Engineer: The target is a FAS1 domain-containing protein from Dictyobacter.

Target sequence: MWDISDILLARTTPFTFNVLHSLLEACGLEDELEDYADTFTLFAPPDEAFSMLDKKSPFDLFKDIDKLRRLLDFHIVPLKVEYADLQIFFHQANEEAPVMEQATANKEQRRFLSLDTLSGQPLHVTLADDFLVENSRVLYADILTANGAVHVIERILWPAGLSPESFHGNVPFSKAELT

Starting minibinder: DEEEERIFQSMLRQAEFMMRRYGVSEREREEIRREHERFRERYRRGERIDEYEMSIRFPNGSRMRLVVEFERRR

Structure prediction before any mutation:
């Protein structure tokens, strides 16, 4: 029914995705996702998540398209992962009968999914009281597209080796290069 | 122990759901079931385990891992 662009540009949720849409377009991912033969999941930071880049502008992300592509690829899982479907693993364990008072007092159990992303770095998904992707809360889940799902996340997901400080313009001689 | 067994059962149920949804072959699904059962036998015999993962590779080449980590307070 709706493709990714329709979801990101629609006004059907309280979130806007103008920055994310522009970033996906700039690195060619919008077209790739629309042509994708299989299904995918997009973890979508809204415009507000980009406004929280302390002392950085979202425009800084356009300065290095290769790094931008790595960043955005980390938000995309090439499987359709729906919140409604995750209850089997997480819900059963969370709602089982109470453990005996003294049983396993020093034992704690953590459960997560590890999902390959387009970046090659897997991301972790946890479902307990909150639906978490890495350390970001999912604000709104299961926006279904023709070939995928979109989950709105509170914070940008930073793969290992990238941070807002990683995005520099083309400078003929950087201080790192002169050492 | 009984809580961990329920978790291991939920792992298999989740894995079977995903494998059927994405068309993982019967042969591959059987291999995953056998690996899971071998792990459960080792667990029942008292093997100490800090982490167990069930790893699924889908036809498109991507992977999902279901992971349980066991931690103790210090």
């Amino acid at each position: 029914m709706w493709d990714i662009s329709d979801i990101l540009l629609a006004r059907t949720t309280p979130f806007t995705f103008n920055v994310l849409h522009s970033l996906l377009e700039a690195c060619g991912l919008e077209d790739e996702l629309e042509d994708y033969a299989d299904t995918f999941t997009l973890f979508a930071p809204p415009d507000e998540a980009f406004s929280m880049l302390d002392k950085k502008s979202p425009f800084d992300l356009f300065k290095d398209i290769d790094k931008l592509r790595r960043l955005l690829d980390f938000h995309i899982v090439p499987l359709k992962v729906e919140y409604a479907d995750l209850q089997i693993f997480f819900h059963q364990a969370n709602e089982e009968a109470p453990v005996m008072e003294q049983a396993t007092a020093n034992k704690e159990q953590r459960r997560f999914l590890s999902l390959d992303t387009l970046s090659g770095q897997p991301l972790h998904v946890t479902l307990a009281d909150d639906f978490l992707v890495e350390n970001s809360r999912v604000l709104y889940a299961d926006i279904l597209t023709a070939n995928g799902a979109v989950h709105v996340i509170e914070r940008i997901l930073w793969p290992a080796g990238l941070s807002p400080e990683s995005f520099h313009g083309n400078v003929p001689f950087s201080k790192a290069e002169l050492t | 122990d009984e809580e961990e067994e329920r978790i291991f059962q939920s792992m298999l149920r989740q894995a079977e759901f995903m494998m059927r949804r994405y068309g993982v072959s019967e042969r591959e699904r059987e291999e995953i079931r056998r690996e899971h059962e071998r792990f459960r036998e080792r667990y029942r015999r008292g093997e100490r385990i800090d982490e167990y993962e069930m790893s699924i590779r889908f036809p498109n080449g991507s992977r999902m891992r279901l992971v349980v980590e066991f931690e103790r307070r210090r």

All structures and outcomes here are computed predictions, with nothing measured in a lab.

What happens when the binder takes Phe17 to Tyr, Asn60 to Lys and Phe70 to Tyr?

Analyst: It is predicted to bind more weakly, so the starting design remains the baseline. In the binder's first helix, Tyr17 still rests against target Asp85 and Ile88, adding a hydrogen bond to Asp85. Loop residue 60 trades a hydrogen bond to the target's Pro78 backbone for a salt bridge with Asp38. Tyr70 settles against target Gln109, which binder Ile7 leaves. The gains may not cover those losses.

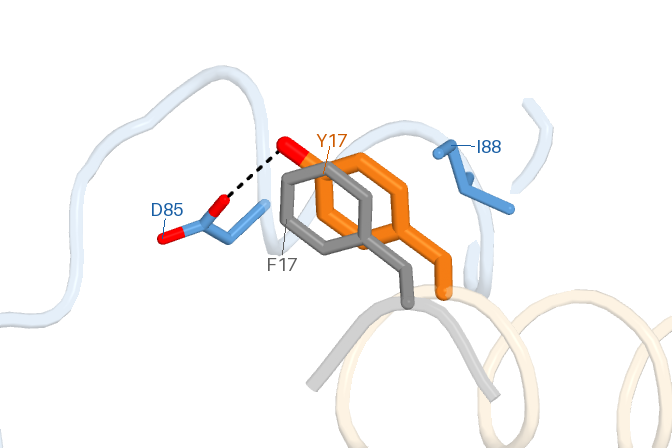
Phe17 to Tyr beside target Asp85 and Ile88, with the old side chain gray, the new one orange and target residues blue. The close-ups each come from a single predicted structure, whose polar contacts are dashed; the discussion ignores those that don't recur across predictions.

Engineer: How about Ile7 to Thr, Arg63 to Pro and Arg73 to Leu?

Analyst: Predicted binding is much weaker. Arg63, in the binder's second strand, makes backbone hydrogen bonds and a salt bridge with target Asp116. Proline, lacking both an amide hydrogen and a charge, loses these, a plausible cause. Thr7 adds a hydrogen bond to target Gln109, while Leu73 exchanges a salt bridge with target Glu108 for a backbone bond to Asn106.

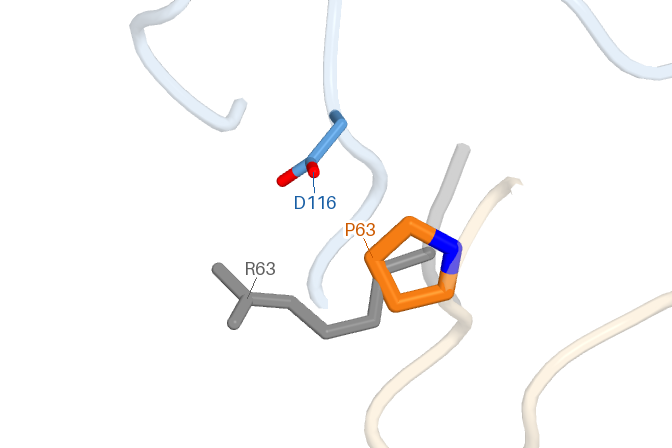
Arg63 to Pro beside target Asp116.

Engineer: And Arg6 to Val with Arg63 to Glu?

Analyst: This variant is expected to bind more weakly. Glu63 preserves the backbone bonds but puts a negative charge beside target Asp116, and Val6 gives up the helix's salt bridge to target Glu96. Either could hurt.

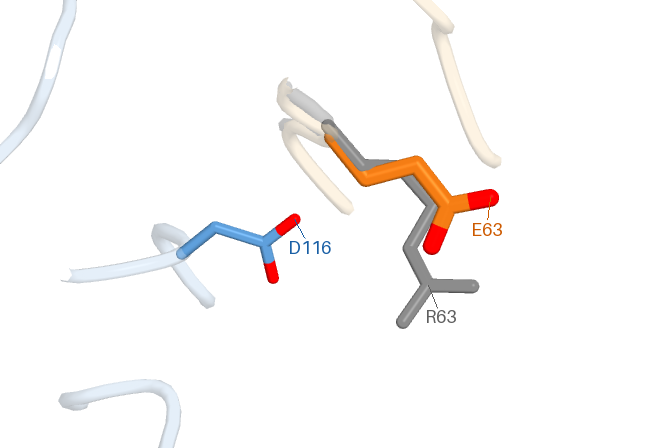
Arg63 to Glu next to target Asp116.

Engineer: What do Asp1 to Thr, Arg21 to His and Arg72 to Tyr do?

Analyst: They weaken predicted binding greatly. On the helix, Arg21 forms salt bridges with target Glu82 and Asp85; the shorter, mostly neutral histidine only contacts Asp85, with a hydrogen bond. Binder Phe17 also loses Asp85. Position 1 has no lasting contact either way, and Tyr72 newly meets target Lys107. The loosened hold on this acidic patch may contribute.

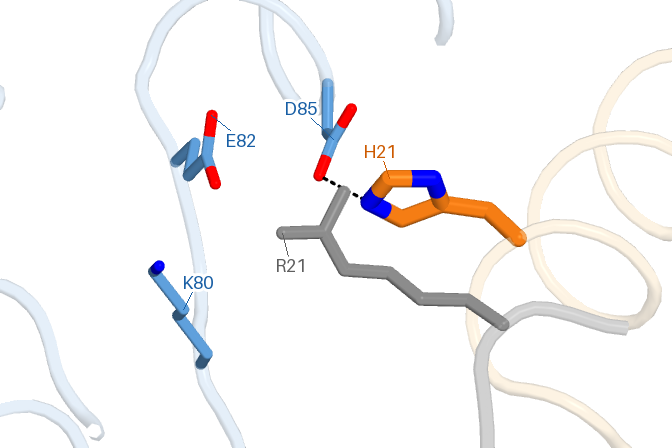
Arg21 to His with target Lys80, Glu82 and Asp85.

Engineer: What about Ser10 to Gly, Leu66 to Phe and Glu71 to Arg?

Analyst: The prediction is much weaker binding. Gly10 loses a faint contact and may destabilize the helix. Phe66 meets target Phe89 and Leu113 as leucine does, though its ring might crowd them. Arg71 relieves the like-charge pairing with target Glu108 but creates another with Arg110.

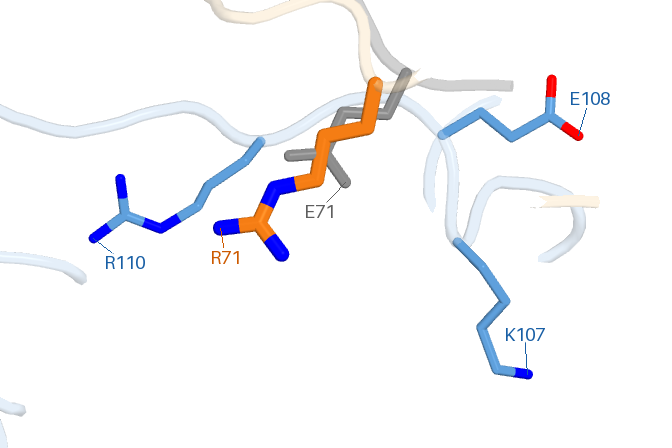
Arg substituted for Glu71, near target Lys107, Glu108 and Arg110.

Engineer: Suppose we take Ile7 to Val, Leu66 to His and Arg72 to His.

Analyst: That is modelled to bind far more weakly. His66 places a polar ring against the hydrophobic target residues Phe89 and Leu113, probably a poor replacement for leucine. The smaller Val7 largely withdraws from target Gln109, and His72 only grazes target Lys107.

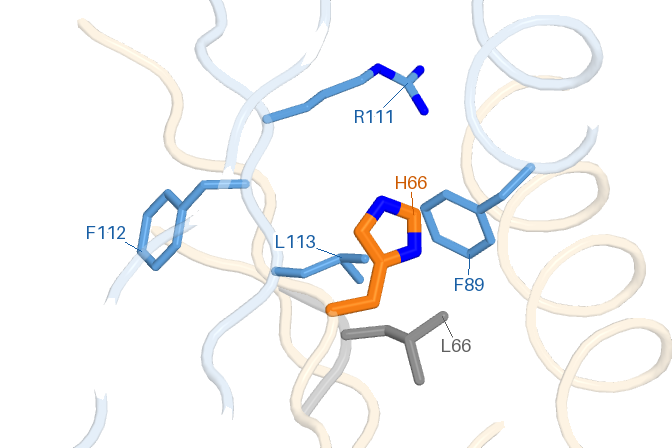
Leu66 to His among target Phe89, Arg111, Phe112 and Leu113.

Engineer: How do Phe17 to Gln and Tyr22 to Phe fare?

Analyst: The variant is predicted to bind more tightly and becomes the baseline. Gln17 keeps target Ile88 but releases Asp85. Without the hydroxyl, Phe22 loses the bond to the target's Lys80 backbone and lies against Asp85. Binder Arg21 loses its bridge to target Glu82, but binder Met18 and Gln14 gain contacts with target Ile88, and binder Asp1 pairs with target Lys107. The helix may sit better overall, though neither substitution can take sole credit.

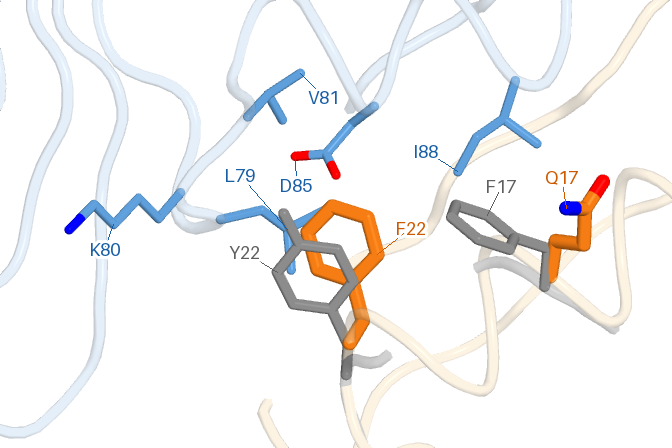
Tyr22 to Phe and Phe17 to Gln near target Leu79, Lys80, Asp85 and Ile88, with the old binder laid onto the new pose.

Engineer: From that baseline, what about Ser10 to Glu and Val68 to Pro?

Analyst: Binding is predicted to weaken. Val68, in the second strand, lies against target Phe89 and Arg111. With proline the binder shifts, position 68 meets target Met100 instead, and binder Glu69 loses its backbone pairing with target Arg110. Glu10 finds no stable partner. Proline disturbing the strand is the likelier cause.

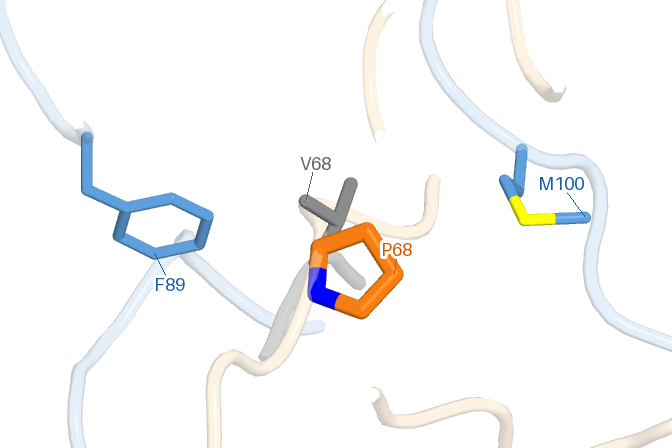
Val68 to Pro with target Phe89 and Met100, the old binder overlaid on the new pose.

Engineer: And Phe58 to His with Glu69 to Trp?

Analyst: Expected binding becomes much weaker. Trp69 keeps the backbone bond to target Arg110 and lies against Phe112, but cannot form the salt bridge with Arg110. In the first strand, His58 offers target Leu79 a more polar partner. Binder Asp1 also loses target Lys107. All of these could contribute.

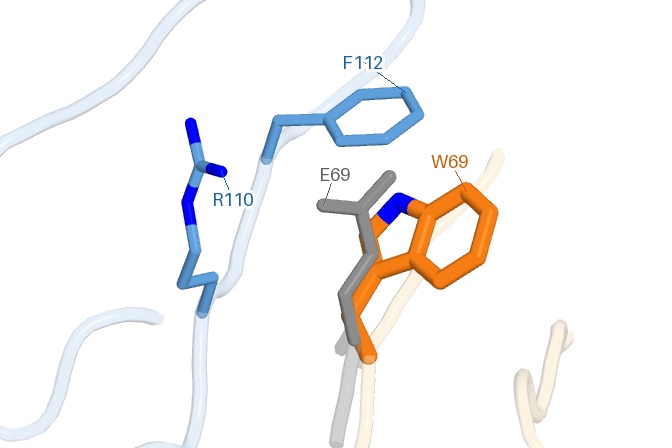
Glu69 to Trp beside target Arg110 and Phe112.

Engineer: What comes of Ser10 to Ala, Phe58 to Tyr and Glu71 to Met?

Analyst: Weaker binding, by the prediction. Ala10 reaches target Ala93, and Tyr58 stays on target Leu79. Met71 turns a glancing contact into a backbone bond with target Glu108 and packing against Glu108 and Arg110. However, binder Glu69 loses its salt bridge to target Arg110. The contacts leave the cause unclear.

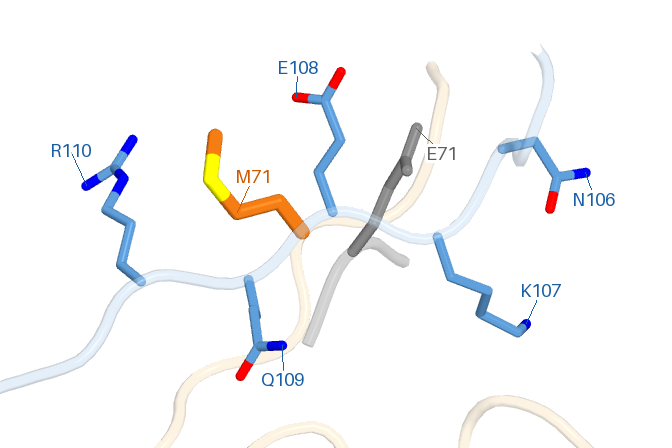
Glu71 to Met along target residues Asn106 to Arg110.

Engineer: How about Asp1 to Leu and Met18 to Lys?

Analyst: This pair is predicted to bind far more weakly. Leu1 drops the salt bridge to target Lys107. Lys18 leaves target Ile88 for Phe89 and a salt bridge with Asp85, and the binder shifts. Its Gln17 loses target Ile88, and its Gln14 loses a hydrogen bond to target Arg111. A charge at position 18 may unseat the helix from this hydrophobic patch.

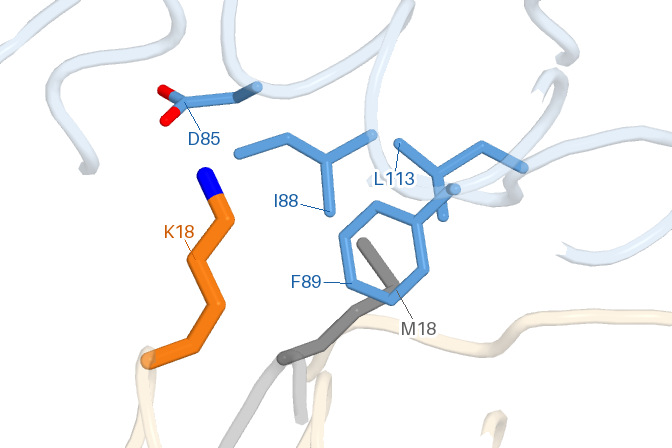
Met18 to Lys among target Asp85, Ile88, Phe89 and Leu113.

Engineer: What about Arg13 to Lys, Gly61 to Asp and Arg72 to His?

Analyst: Predicted binding is essentially unchanged, and the baseline stays. Lys13 loses the helix's salt bridge to target Glu101, position 61 still just brushes target Asp116, and position 72 remains out of contact. That bridge appears dispensable.

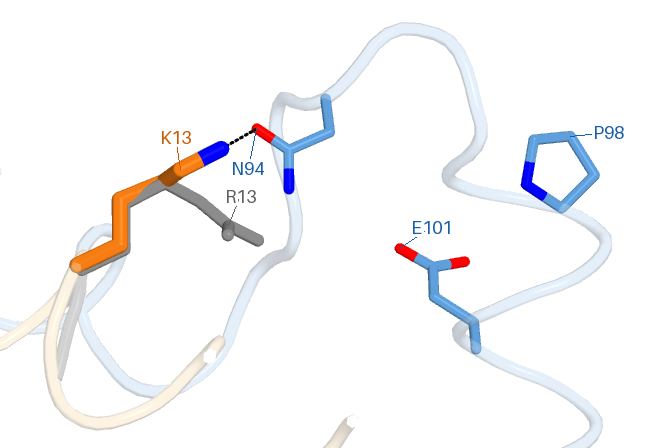
Arg13 to Lys near target Asn94, Pro98 and Glu101.

Engineer: And Met18 to Glu with Met64 to Gln?

Analyst: Modelled binding weakens sharply. Glu18 loses target Ile88, and binder Gln14 loses its hydrogen bonds to target Ile88 and Arg111. In the second strand, Gln64 still touches target Leu113 and Leu115, but with a polar amide. Both sites probably prefer methionine's nonpolar chain.

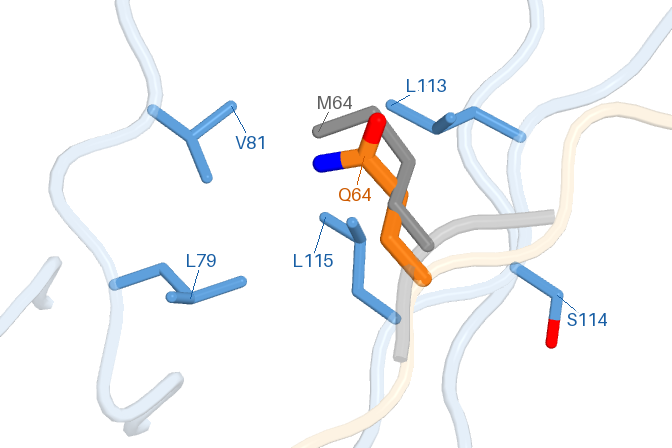
Met64 to Gln with target Leu79, Val81, Leu113 and Leu115.

Engineer: What happens with Met64 to Phe, Glu69 to Leu and Phe70 to Met?

Analyst: The variant is expected to bind more weakly. Phe64 gains target Val77, Leu79 and Val81 and keeps Leu115, but leaves Leu113. Leu69 retains the backbone bond to target Arg110 without the salt bridge, and Met70 loses a light contact. Binder Asn60 also loses a hydrogen bond to target Asp38. The wider hydrophobic contact seemingly fails to compensate.

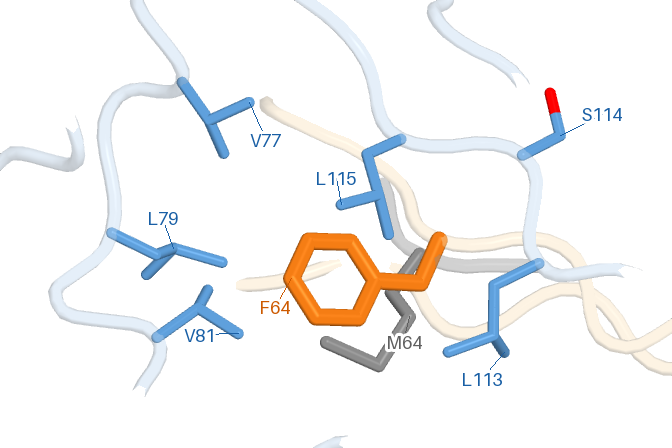
Met64 to Phe among target Val77, Leu79, Val81, Leu113 and Leu115.

Engineer: How do Glu3 to Phe, Ile7 to Val and Phe70 to Asn compare?

Analyst: They are also predicted to weaken binding. Early in the helix, Phe3 loses target Lys107 and Val7 loses target Thr104. Asn70 gains a hydrogen bond to target Gln109, which may not offset the helix's looser attachment.

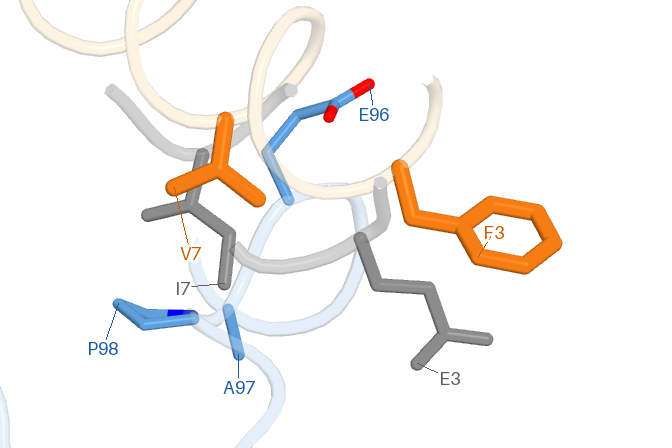
Ile7 to Val and Glu3 to Phe with target Glu96, Ala97 and Pro98, the old binder laid onto the new pose.

Engineer: What about Ser10 to Glu, Phe58 to Met and Glu71 to Leu?

Analyst: Predicted binding is tighter, making this the new baseline. Leu71 removes a negative charge near target Glu108, bonds to its backbone and rests against it and Arg110. Met58 keeps target Leu79, and Glu10 only skims target Gln92. Binder Arg21 gains a bond to the target's Lys80 backbone, and binder Phe22 reaches target Leu79. Met71 made similar contacts in a less favorable variant, so the benefit may depend on the combination.

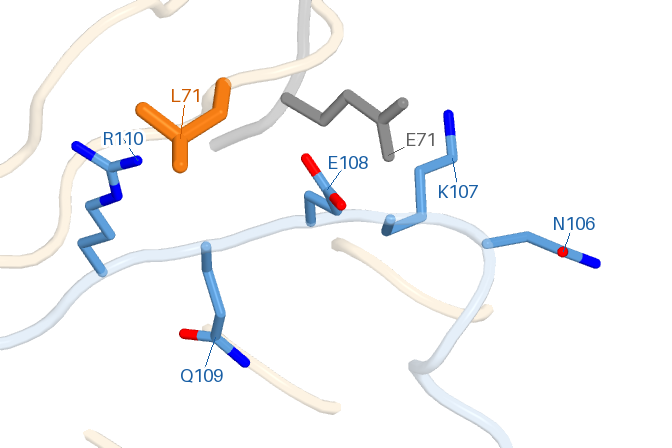
Glu71 to Leu along target residues Asn106 to Arg110.

Engineer: From there, what do Arg21 to Lys, Phe22 to Gln and Met58 to Ile do?

Analyst: The result is modelled to bind more weakly. Lys21 retains the salt bridge to target Asp85 but loses the Lys80 backbone bond. Gln22 takes up that bond while giving up the ring's contacts with target Leu79, Val81 and Asp85. Ile58 still meets target Leu79. The lost hydrophobic cover is a plausible cost.

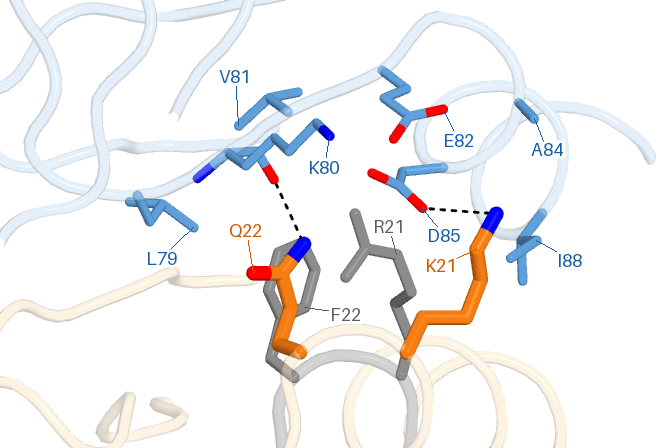
Arg21 to Lys and Phe22 to Gln near target Leu79, Lys80, Val81 and Asp85.

Engineer: And Gln14 to Arg, Arg21 to Gln and Leu71 to Lys?

Analyst: Predicted binding is about the same, so the baseline holds. Arg14 keeps hydrogen bonds to the target backbone at Ile88 and Phe89 and adds His91, but brings its charge near Arg111. Gln21 replaces the salt bridge to target Asp85 with a hydrogen bond, and Lys71 moves its backbone pairing to target Lys107. Gains and losses may cancel.

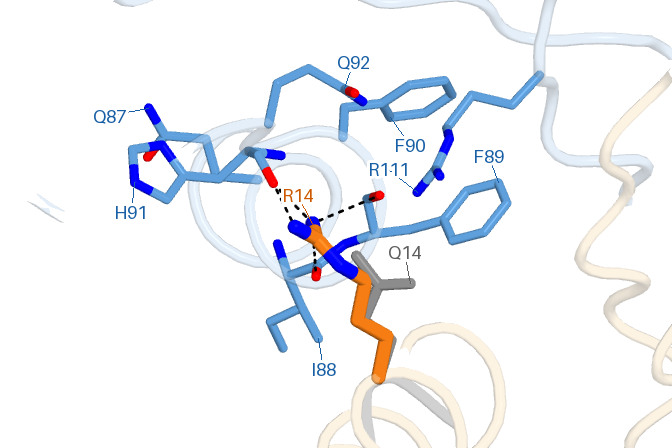
Gln14 to Arg near target Ile88, Phe89, His91 and Arg111.

Engineer: Which design is best overall?

Analyst: The one carrying Ser10 to Glu, Phe17 to Gln, Tyr22 to Phe, Phe58 to Met and Glu71 to Leu. It is predicted to bind much more tightly than the start, with a confidently modelled interface.

Final sequence: DEEEERIFQEMLRQAEQMMRRFGVSEREREEIRREHERFRERYRRGERIDEYEMSIRMPNGSRMRLVVEFLRRR

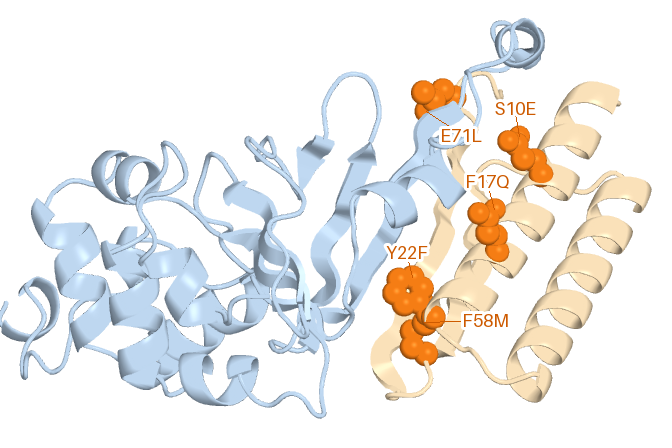
The final complex, with the target pale blue, the binder pale orange and side chains that differ from the start as orange spheres.

Engineer: What does this target want from a binder?

Analyst: The predictions favor a strand and a helix working together, though grouped substitutions make each position's preference an inference. Binder residues 63, 65, 67, 69 and 71 pair their backbones with the target stretch from Asp116 back to Glu108. Between them, nonpolar Met64, Leu66 and Val68 cover target Leu115, Leu113 and Phe89. Arginine suits binder position 63 near target Asp116, and glutamate suits 69 near target Arg110.

On the helix, the predictions favor a hydrogen-bond donor at 14 for the target's Ile88 and Phe89 backbone, methionine at 18 against target Ile88, and arginine or perhaps glutamine at 21 for target Asp85. Binder Phe22 and Met58 provide nonpolar cover for target Leu79, while acidic Asp1 and Glu4 pair with target Lys107.

They disfavor proline in the pairing strand, charge at binder position 18, polar side chains at 64 and 66, and an acid at 63. An added salt bridge or hydrogen bond does not by itself ensure tighter predicted binding, especially when it costs hydrophobic contact.